Tuning a minibinder against a hemerythrin-like protein

The target is a hemerythrin-like domain-containing protein, or possibly one domain of it: MALAVVTFNGECLEDPNAERPLIAIVRRHRQLREQVERLCRRLVECETENRFSVRLEMRLNELLAQEEHARDEMLRFAVESIEDCAAKAEHLRWLLNEGDSGLEDADWNLLLQSFVNRTAVAAGAFS

The starting design is an 83-residue minibinder: SLNEFYDALEKYAGFEDFNIVLMILGSKEDYVIYSAYIFDEDSDLEIEIEVPKKKLKKLIEANDIEKFAKYFGKLIKKEIAKQ

Here is the predicted structure of the unmutated complex.
Amino acid sequence: MALAVVTFNGECLEDPNAERPLIAIVRRHRQLREQVERLCRRLVECETENRFSVRLEMRLNELLAQEEHARDEMLRFAVESIEDCAAKAEHLRWLLNEGDSGLEDADWNLLLQSFVNRTAVAAGAFS
Amino acid sequence: SLNEFYDALEKYAGFEDFNIVLMILGSKEDYVIYSAYIFDEDSDLEIEIEVPKKKLKKLIEANDIEKFAKYFGKLIKKEIAKQ
Repeated sequence: MALAVVTFNGECLEDPNAERPLIAIVRRHRQLREQVERLCRRLVECETENRFSVRLEMRLNELLAQEEHARDEMLRFAVESIEDCAAKAEHLRWLLNEGDSGLEDADWNLLLQSFVNRTAVAAGAFS
Repeated sequence: SLNEFYDALEKYAGFEDFNIVLMILGSKEDYVIYSAYIFDEDSDLEIEIEVPKKKLKKLIEANDIEKFAKYFGKLIKKEIAKQ
């Protein structure tokens, strides 16, 4: 079962052909967040039983680094179409509903730049 | 639930004392490609498995956690045996 973006309940298993790059980025980011959350719970269970798992901690740290990279990639992805704008916005709403977006001021700055830089000053001359 | 799936997956793969992390790597015309990272305190292994999209559709339609876990567990076990 695809568990990050495509959960067991099948909510976003897309059978369509090639996925757009942003959709792939969002899927990977959600998968990483779900795995991080699951391994965190397992680590807490070990601590509750007064057991320590070095390899579990190492793997969790590796996934955290991957999640941070996927988050940055998502934030930096230039929004060039209405479809990508909608997909990015929906993913950000998903993150907010998780209760902990993980976005700091620098991340918000990257996000805003992804909309401004690609829409170019020339396009914005109509205002 | 996700926990129920992974508990069953680890059982069917023969790794009850291990952790398994499944990630979608991508898809091809007829397949979805997963990575499975399997580890315990002493060892780890990363493998790739290819799942036909037709099979995935059938598994989703069945909406049965046990069938999903059994299928993926057998695939993982089979791939590990090749290593």

The site is largely helical and rich in arginine. The binder's first strand lies along target Q31, Q35 and R38, its first helix faces target R38 and R42, and its second strand meets target R55, L56 and R59. Further contacts reach the target's N-terminal stretch. All structures here are predicted, and every outcome is computed from them rather than measured. Each trial mutates the best design so far, called the parent.

Trial 1. What does M23L do in the first strand? Prediction: It ranks about level with the parent, which stays. Leucine rests against target Q31 and L32 just as methionine does, suggesting that either nonpolar side chain serves. A new salt bridge from binder K57 to target E14 brings no evident advantage.

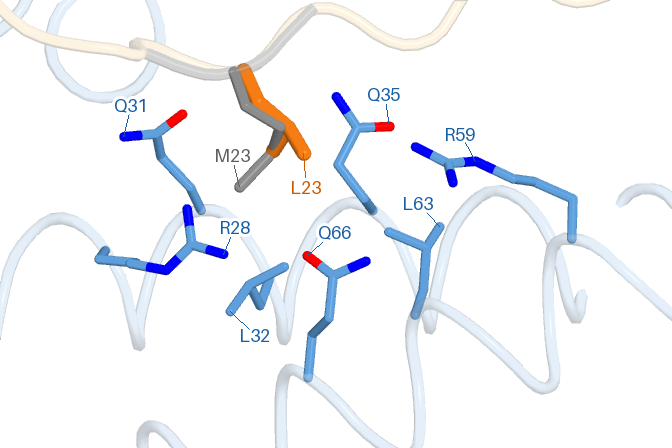
M23L near target Q31 and L32, with the old side chain gray, the new one orange and target residues blue. Here and below, any dashes link polar atoms that lie close in one sampled model; only those that persist from model to model count as bonds in the text.

Trial 2. How does D7H+Y34I+F39E fare? Prediction: It ranks far worse and is dropped. The variant has no reliable pose, so only the parent's contacts offer clues. D7H removes an acid paired with target R42, and F39E puts a charge where a ring lay against target R55, L56 and R59. Either could hurt, while binder Y34 has no consistent contact to lose.

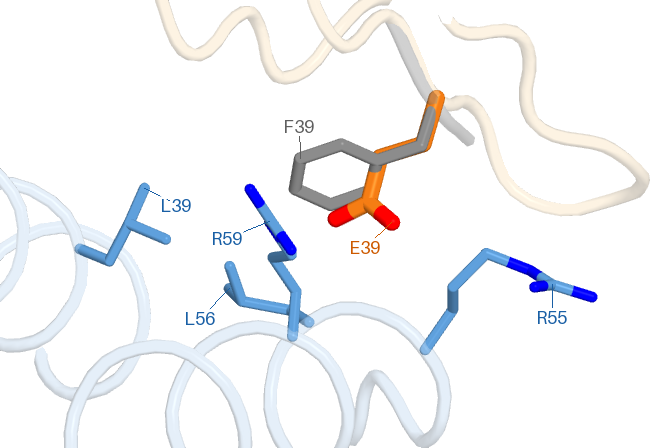
F39E overlaid on the parent's pose, beside target R55, L56 and R59.

Trial 3. What about F39G alone? Prediction: This also ranks far worse, and the parent stands. Glycine removes the ring that covers target L56 and the flanking R55 and R59, and the binder's placement becomes uncertain. The ring probably anchors this patch, though glycine may also loosen the strand.

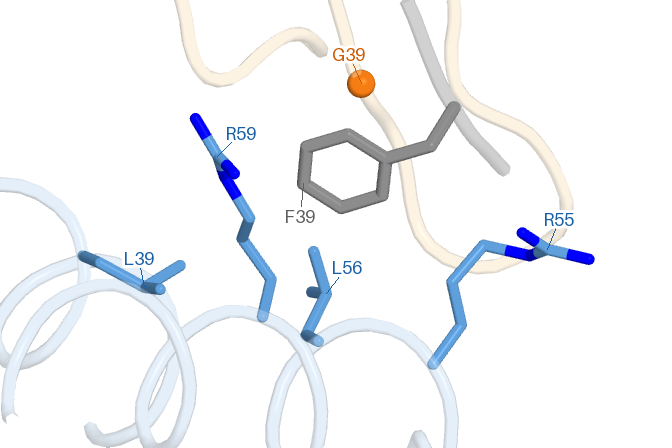
F39G with target L39, R55, L56 and R59.

Trial 4. Where does D30K+D40N+S43E+F68Q land? Prediction: It ranks far worse and is discarded, with no dependable pose. In the parent, F68 touches target M1, D40 makes a backbone hydrogen bond with target R55, S43 grazes that arginine, and D30 has no regular partner. These contacts do not single out a cause.

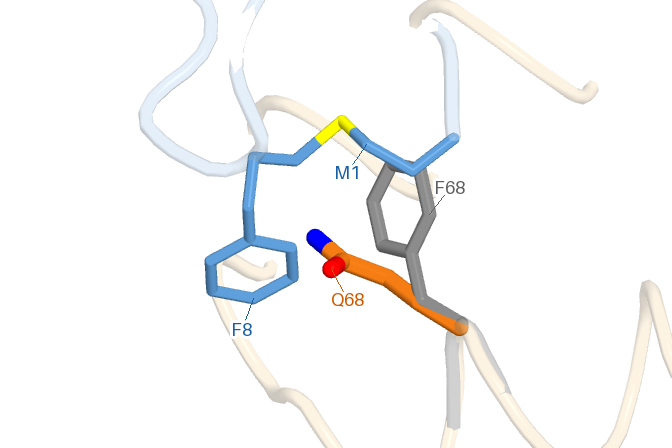
F68Q overlaid on the parent's pose, near target M1 and F8.

Trial 5. What follows from M23D+I24P+N63D+I65L? Prediction: The variant ranks far worse and is set aside. Its pose is unresolved, but the strand mutations are plausible causes. Aspartate brings charge to a nonpolar contact with target L32. Proline, which lacks an amide hydrogen and suits strands poorly, replaces a residue whose backbone bonds to target Q31. Binder N63 and I65 have no stable contacts.

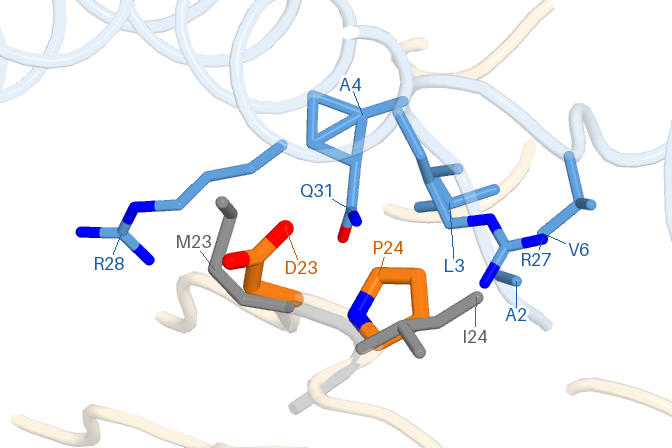
I24P+M23D overlaid on the parent's pose, near target R27, R28 and Q31.

Trial 6. How does Y6K+V21W+Y37D+F68Y compare? Prediction: It ranks far worse, has no trustworthy pose and is not kept. Binder Y6 had hydrogen-bonded to target Q35 and leaned on target R38, which lysine could repel. Tryptophan may crowd target Q35, Y37D removes a ring from target R59, and F68Y alters the ring beside target M1. Their effects cannot be separated.

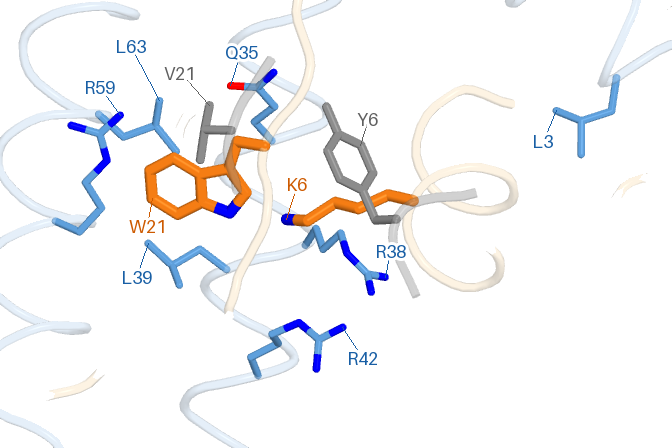
V21W+Y6K with target Q35, R38, L39 and R59.

Trial 7. What happens with N3D+Y37L+S43A+N63D? Prediction: The set ranks far worse, leaving the parent in place. No clear pose emerges. Of the replaced residues, only Y37 has a substantial contact, with target R59. Aromatic rings stack well against arginine, so Y37L is a reasonable but unproven suspect.

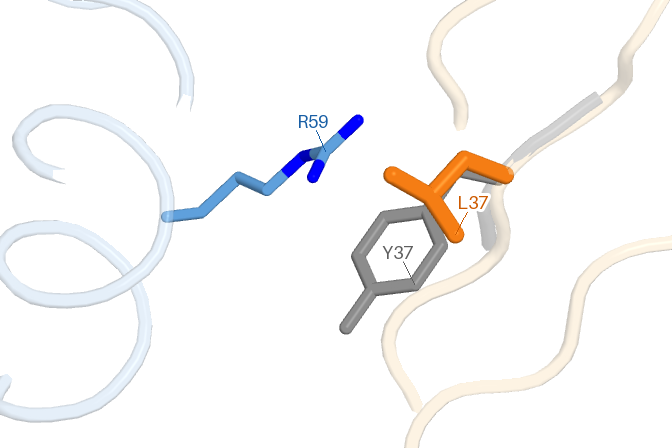
Y37L overlaid on the parent's pose, beside target R59.

Trial 8. What is the effect of F18G+E41T+D64R+F68M? Prediction: It ranks far worse and is dropped, its position on the target uncertain. E41T changes a residue that hydrogen-bonds to target S53 and R55, and F68M takes a ring away from target M1. Binder F18 only brushes target R42, but glycine could make its loop too flexible.

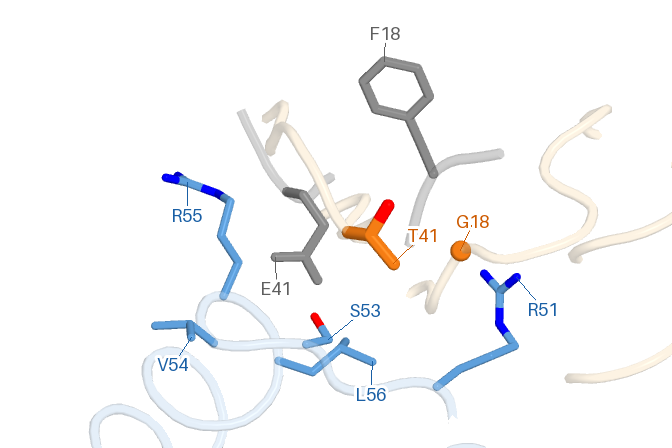
E41T+F18G with target S53, V54 and R55.

Trial 9. How does N3D+E29K+E41D fare? Prediction: It ranks better and becomes the parent. Binder D3 turns a glancing contact into a salt bridge with target R41, and K29 just reaches target P16. The shorter D41 keeps the hydrogen bond to target S53, though not the backbone bond to target R55. The added charge pair may explain the gain, but it is not tested alone.

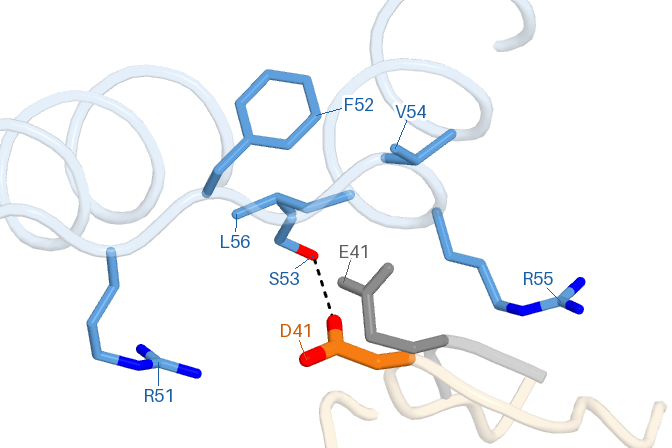
E41D with target F52, S53 and R55.

Trial 10. What does E10R+D40L+D41E+K57H do? Prediction: The combination ranks far worse and is discarded. The binder adopts another pose. Position 10 loses its salt bridge to target R42 and sits near the like charges of target R20 and R28. Position 41 leaves target S53, and position 57 leaves target L13. Reversing a charge against such a basic surface probably contributes.

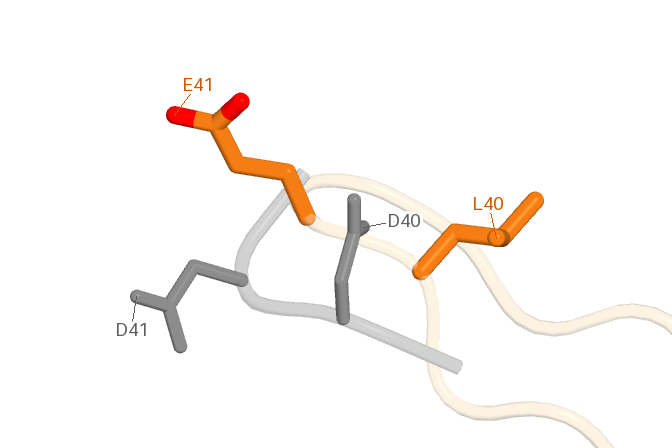
D41E+D40L, with the parent overlaid on the variant's pose.

Trial 11. And F5Y+D7M+D42S+L56V? Prediction: This ranks far worse, so the parent remains. In a different pose, binder positions 5 and 56 lose their nonpolar contacts with target V6 and L13, and methionine cannot replace the salt bridge to target R42. A backbone hydrogen bond from binder S42 to target R38 apparently does not compensate.

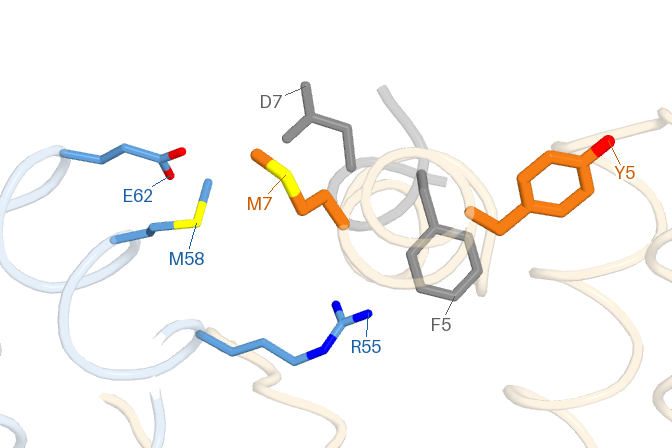
D7M+F5Y near target R55, M58 and E62, with the parent overlaid on the variant's pose.

Trial 12. What comes of V21I? Prediction: It ranks better and is carried forward. Isoleucine retains the contact with target Q35 and also reaches target R59. One extra carbon seems to fill spare room while preserving the branched shape that suits a strand. Elsewhere, binder V32 meets target C12, and binder K53 hydrogen-bonds to the backbone of target E14.

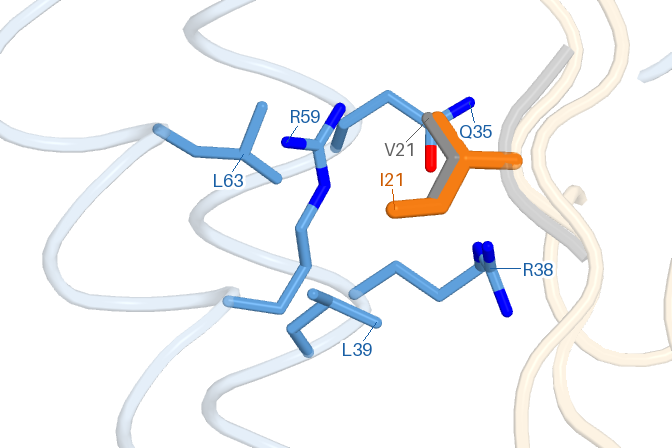
V21I among target Q35, L39, R59 and L63.

Trial 13. Where does F18Y+S27V+D40N+F68E land? Prediction: It ranks better, and all four mutations join the parent. Binder V27 settles against target E19. E68 gives up the old ring's contacts with target L3 and T7 but hydrogen-bonds to the backbone of target V6. N40 keeps the backbone bond to target R55, and Y18 still skims target R42. Binder K53 gains bonds to the backbone of target C12 and D15, so a refitted N-terminal stretch may be responsible, despite some lost packing there.

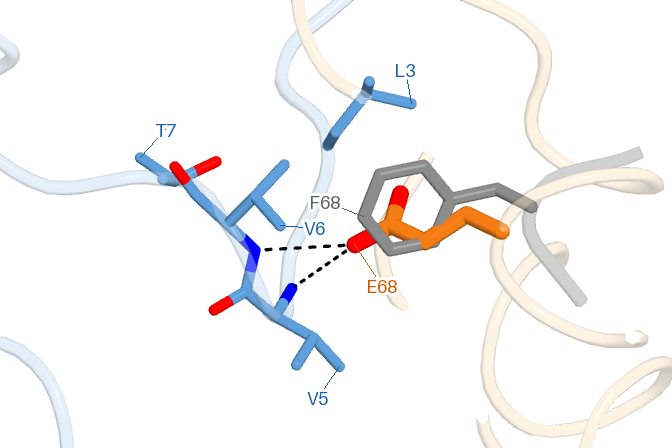
F68E with target L3, V5, V6 and T7.

Trial 14. How does L22H+V27M+L56M+K57W compare? Prediction: Its rank is essentially unchanged, and the parent is retained. The pose shifts. Binder M27, M56 and W57 all meet target F8, while H22 preserves the backbone bond to target Q35. The salt bridge to target E14 goes, as do the hydrogen bonds from binder Y6 and I20. New packing may roughly offset lost polar contacts.

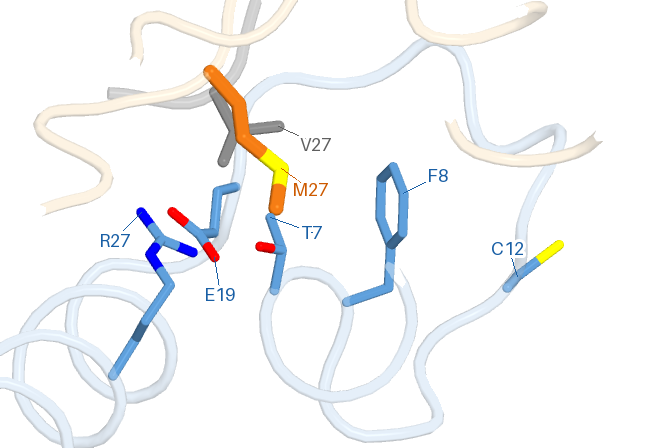
V27M with target T7, F8, E19 and R27.

Trial 15. What does Y31K do? Prediction: It ranks about the same and is not adopted. Neither tyrosine nor lysine holds a lasting target contact from this second-strand position, which probably explains why such different chemistry is tolerated.

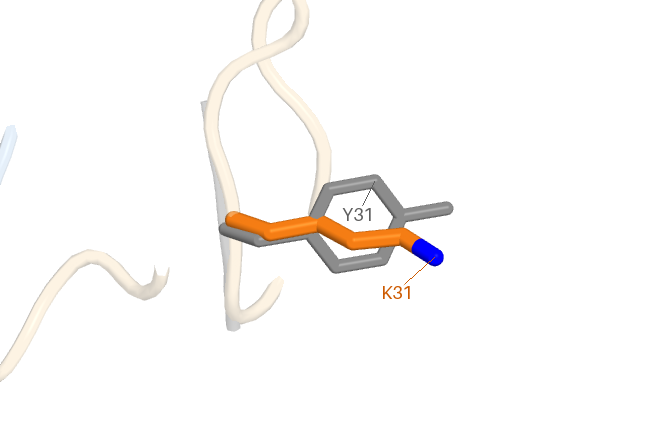
A close-up of Y31K on the binder.

Trial 16. What happens with I20E+I21T+M23N? Prediction: The trio ranks far worse and is dropped. Binder E20 keeps the backbone bond to target R38. T21 hydrogen-bonds to target R59 but loses target L39, while N23 loses target L32 and only grazes target Q31. This strand appears to need nonpolar bulk against those leucines more than another hydrogen bond.

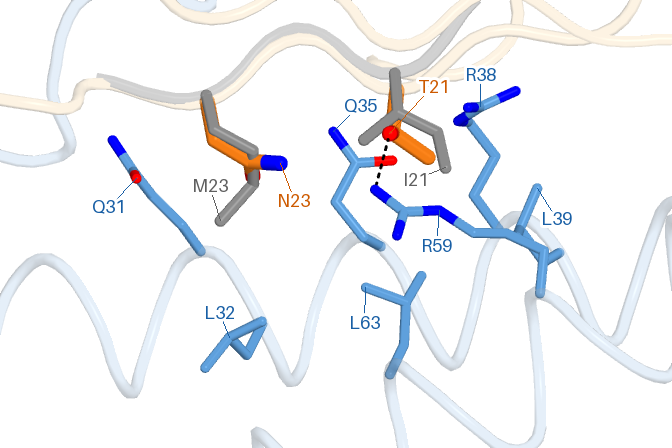
I21T+M23N with target Q31, L32, Q35, L39 and R59.

Trial 17. What is the effect of F39W? Prediction: Tryptophan ranks far worse, so phenylalanine stays. The larger ring contacts target L39 and L56 but leaves target R55 and R59. As the pose shifts, binder D7 trades target R42 for R38, and binder I20 loses its backbone bond. Together with F39G, this suggests a spot closely matched to phenylalanine's size.

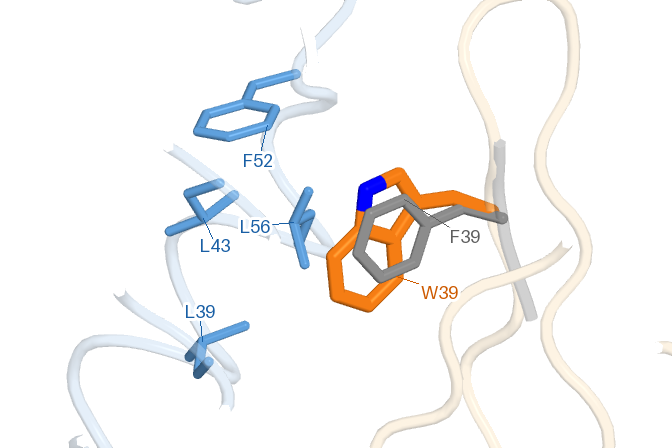
F39W near target L39, L43, F52 and L56, with the parent overlaid on the variant's pose.

Trial 18. How does Y6A+I20Y+Y34F+D44W fare? Prediction: It ranks far worse, yields no credible pose and is discarded. Y6A removes the side chain that meets target Q35 and R38, and D44W removes the acid paired with target R55. Y34F deletes the hydroxyl that likely bonds to the backbone of target V5, and I20Y adds bulk near target R38. Any of these could matter.

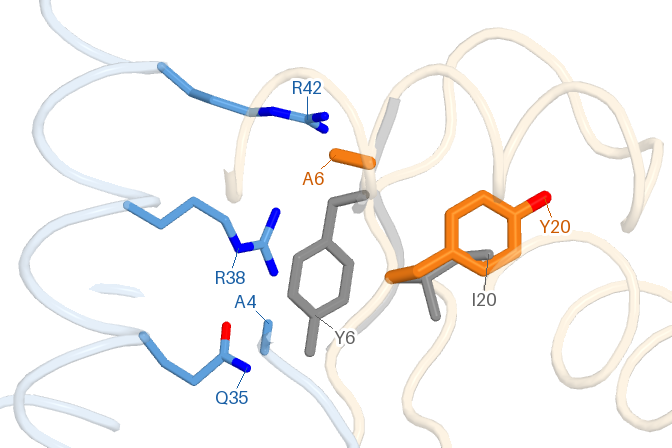
Y6A+I20Y overlaid on the parent's pose, near target Q35, R38 and R42.

Trial 19. What about N63D alone? Prediction: It ranks on a par with the parent, which stays. Aspartate turns a faint contact with target M1 into closer packing and a hydrogen bond to its backbone, perhaps worth little at a chain end. This suggests that the accompanying mutations drove the losses in trials 5 and 7, although the parent differed then.

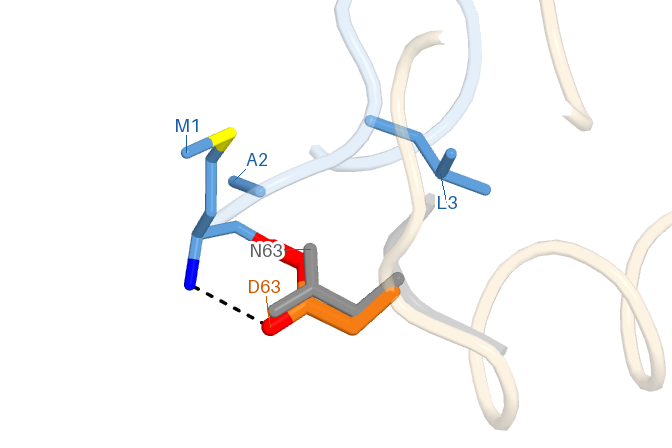
N63D with target M1, A2 and L3.

The best design comes from trial 13 and carries N3D+F18Y+V21I+S27V+E29K+D40N+E41D+F68E. It ranks far better than the start, and its interface is predicted with confidence.

Its sequence is: SLDEFYDALEKYAGFEDYNIILMILGVKKDYVIYSAYIFNDDSDLEIEIEVPKKKLKKLIEANDIEKEAKYFGKLIKKEIAKQ

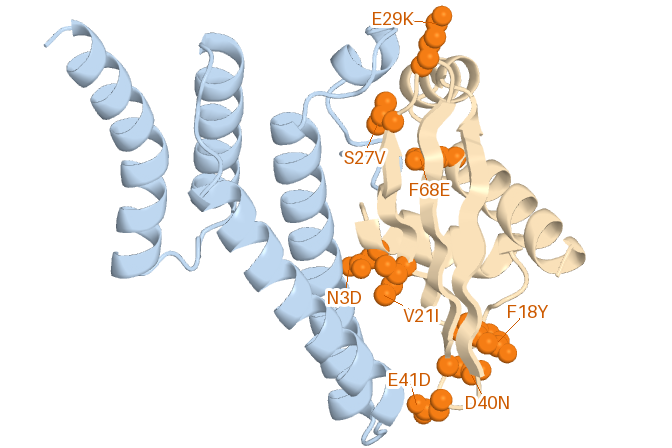
The whole final complex, with the target pale blue, the binder pale orange and side chains that differ from the start as orange spheres.

So what does this target want? The predictions favor well-fitted nonpolar side chains on the binder's strands. Single mutations give the clearest evidence: phenylalanine at 39 against target R55, L56 and R59, isoleucine at 21 against target Q35, L39 and R59, and methionine or leucine at 23 against target Q31 and L32. Backbone hydrogen bonds from binder positions 20, 22 and 24 line up the first strand.

Around that core, the favored designs meet arginines with acids: D3 for target R41, D7 and E10 for target R42, and D44 for target R55. They also keep tyrosines at 6 and 37 against target R38 and R59. This evidence is less direct, since those positions only change in groups. Binder positions 31 and 63 look more forgiving. The predictions argue against glycine or tryptophan at 39 and, more tentatively, against polar residues at 21 and 23, proline in the first strand, and positive charge facing the target's arginines.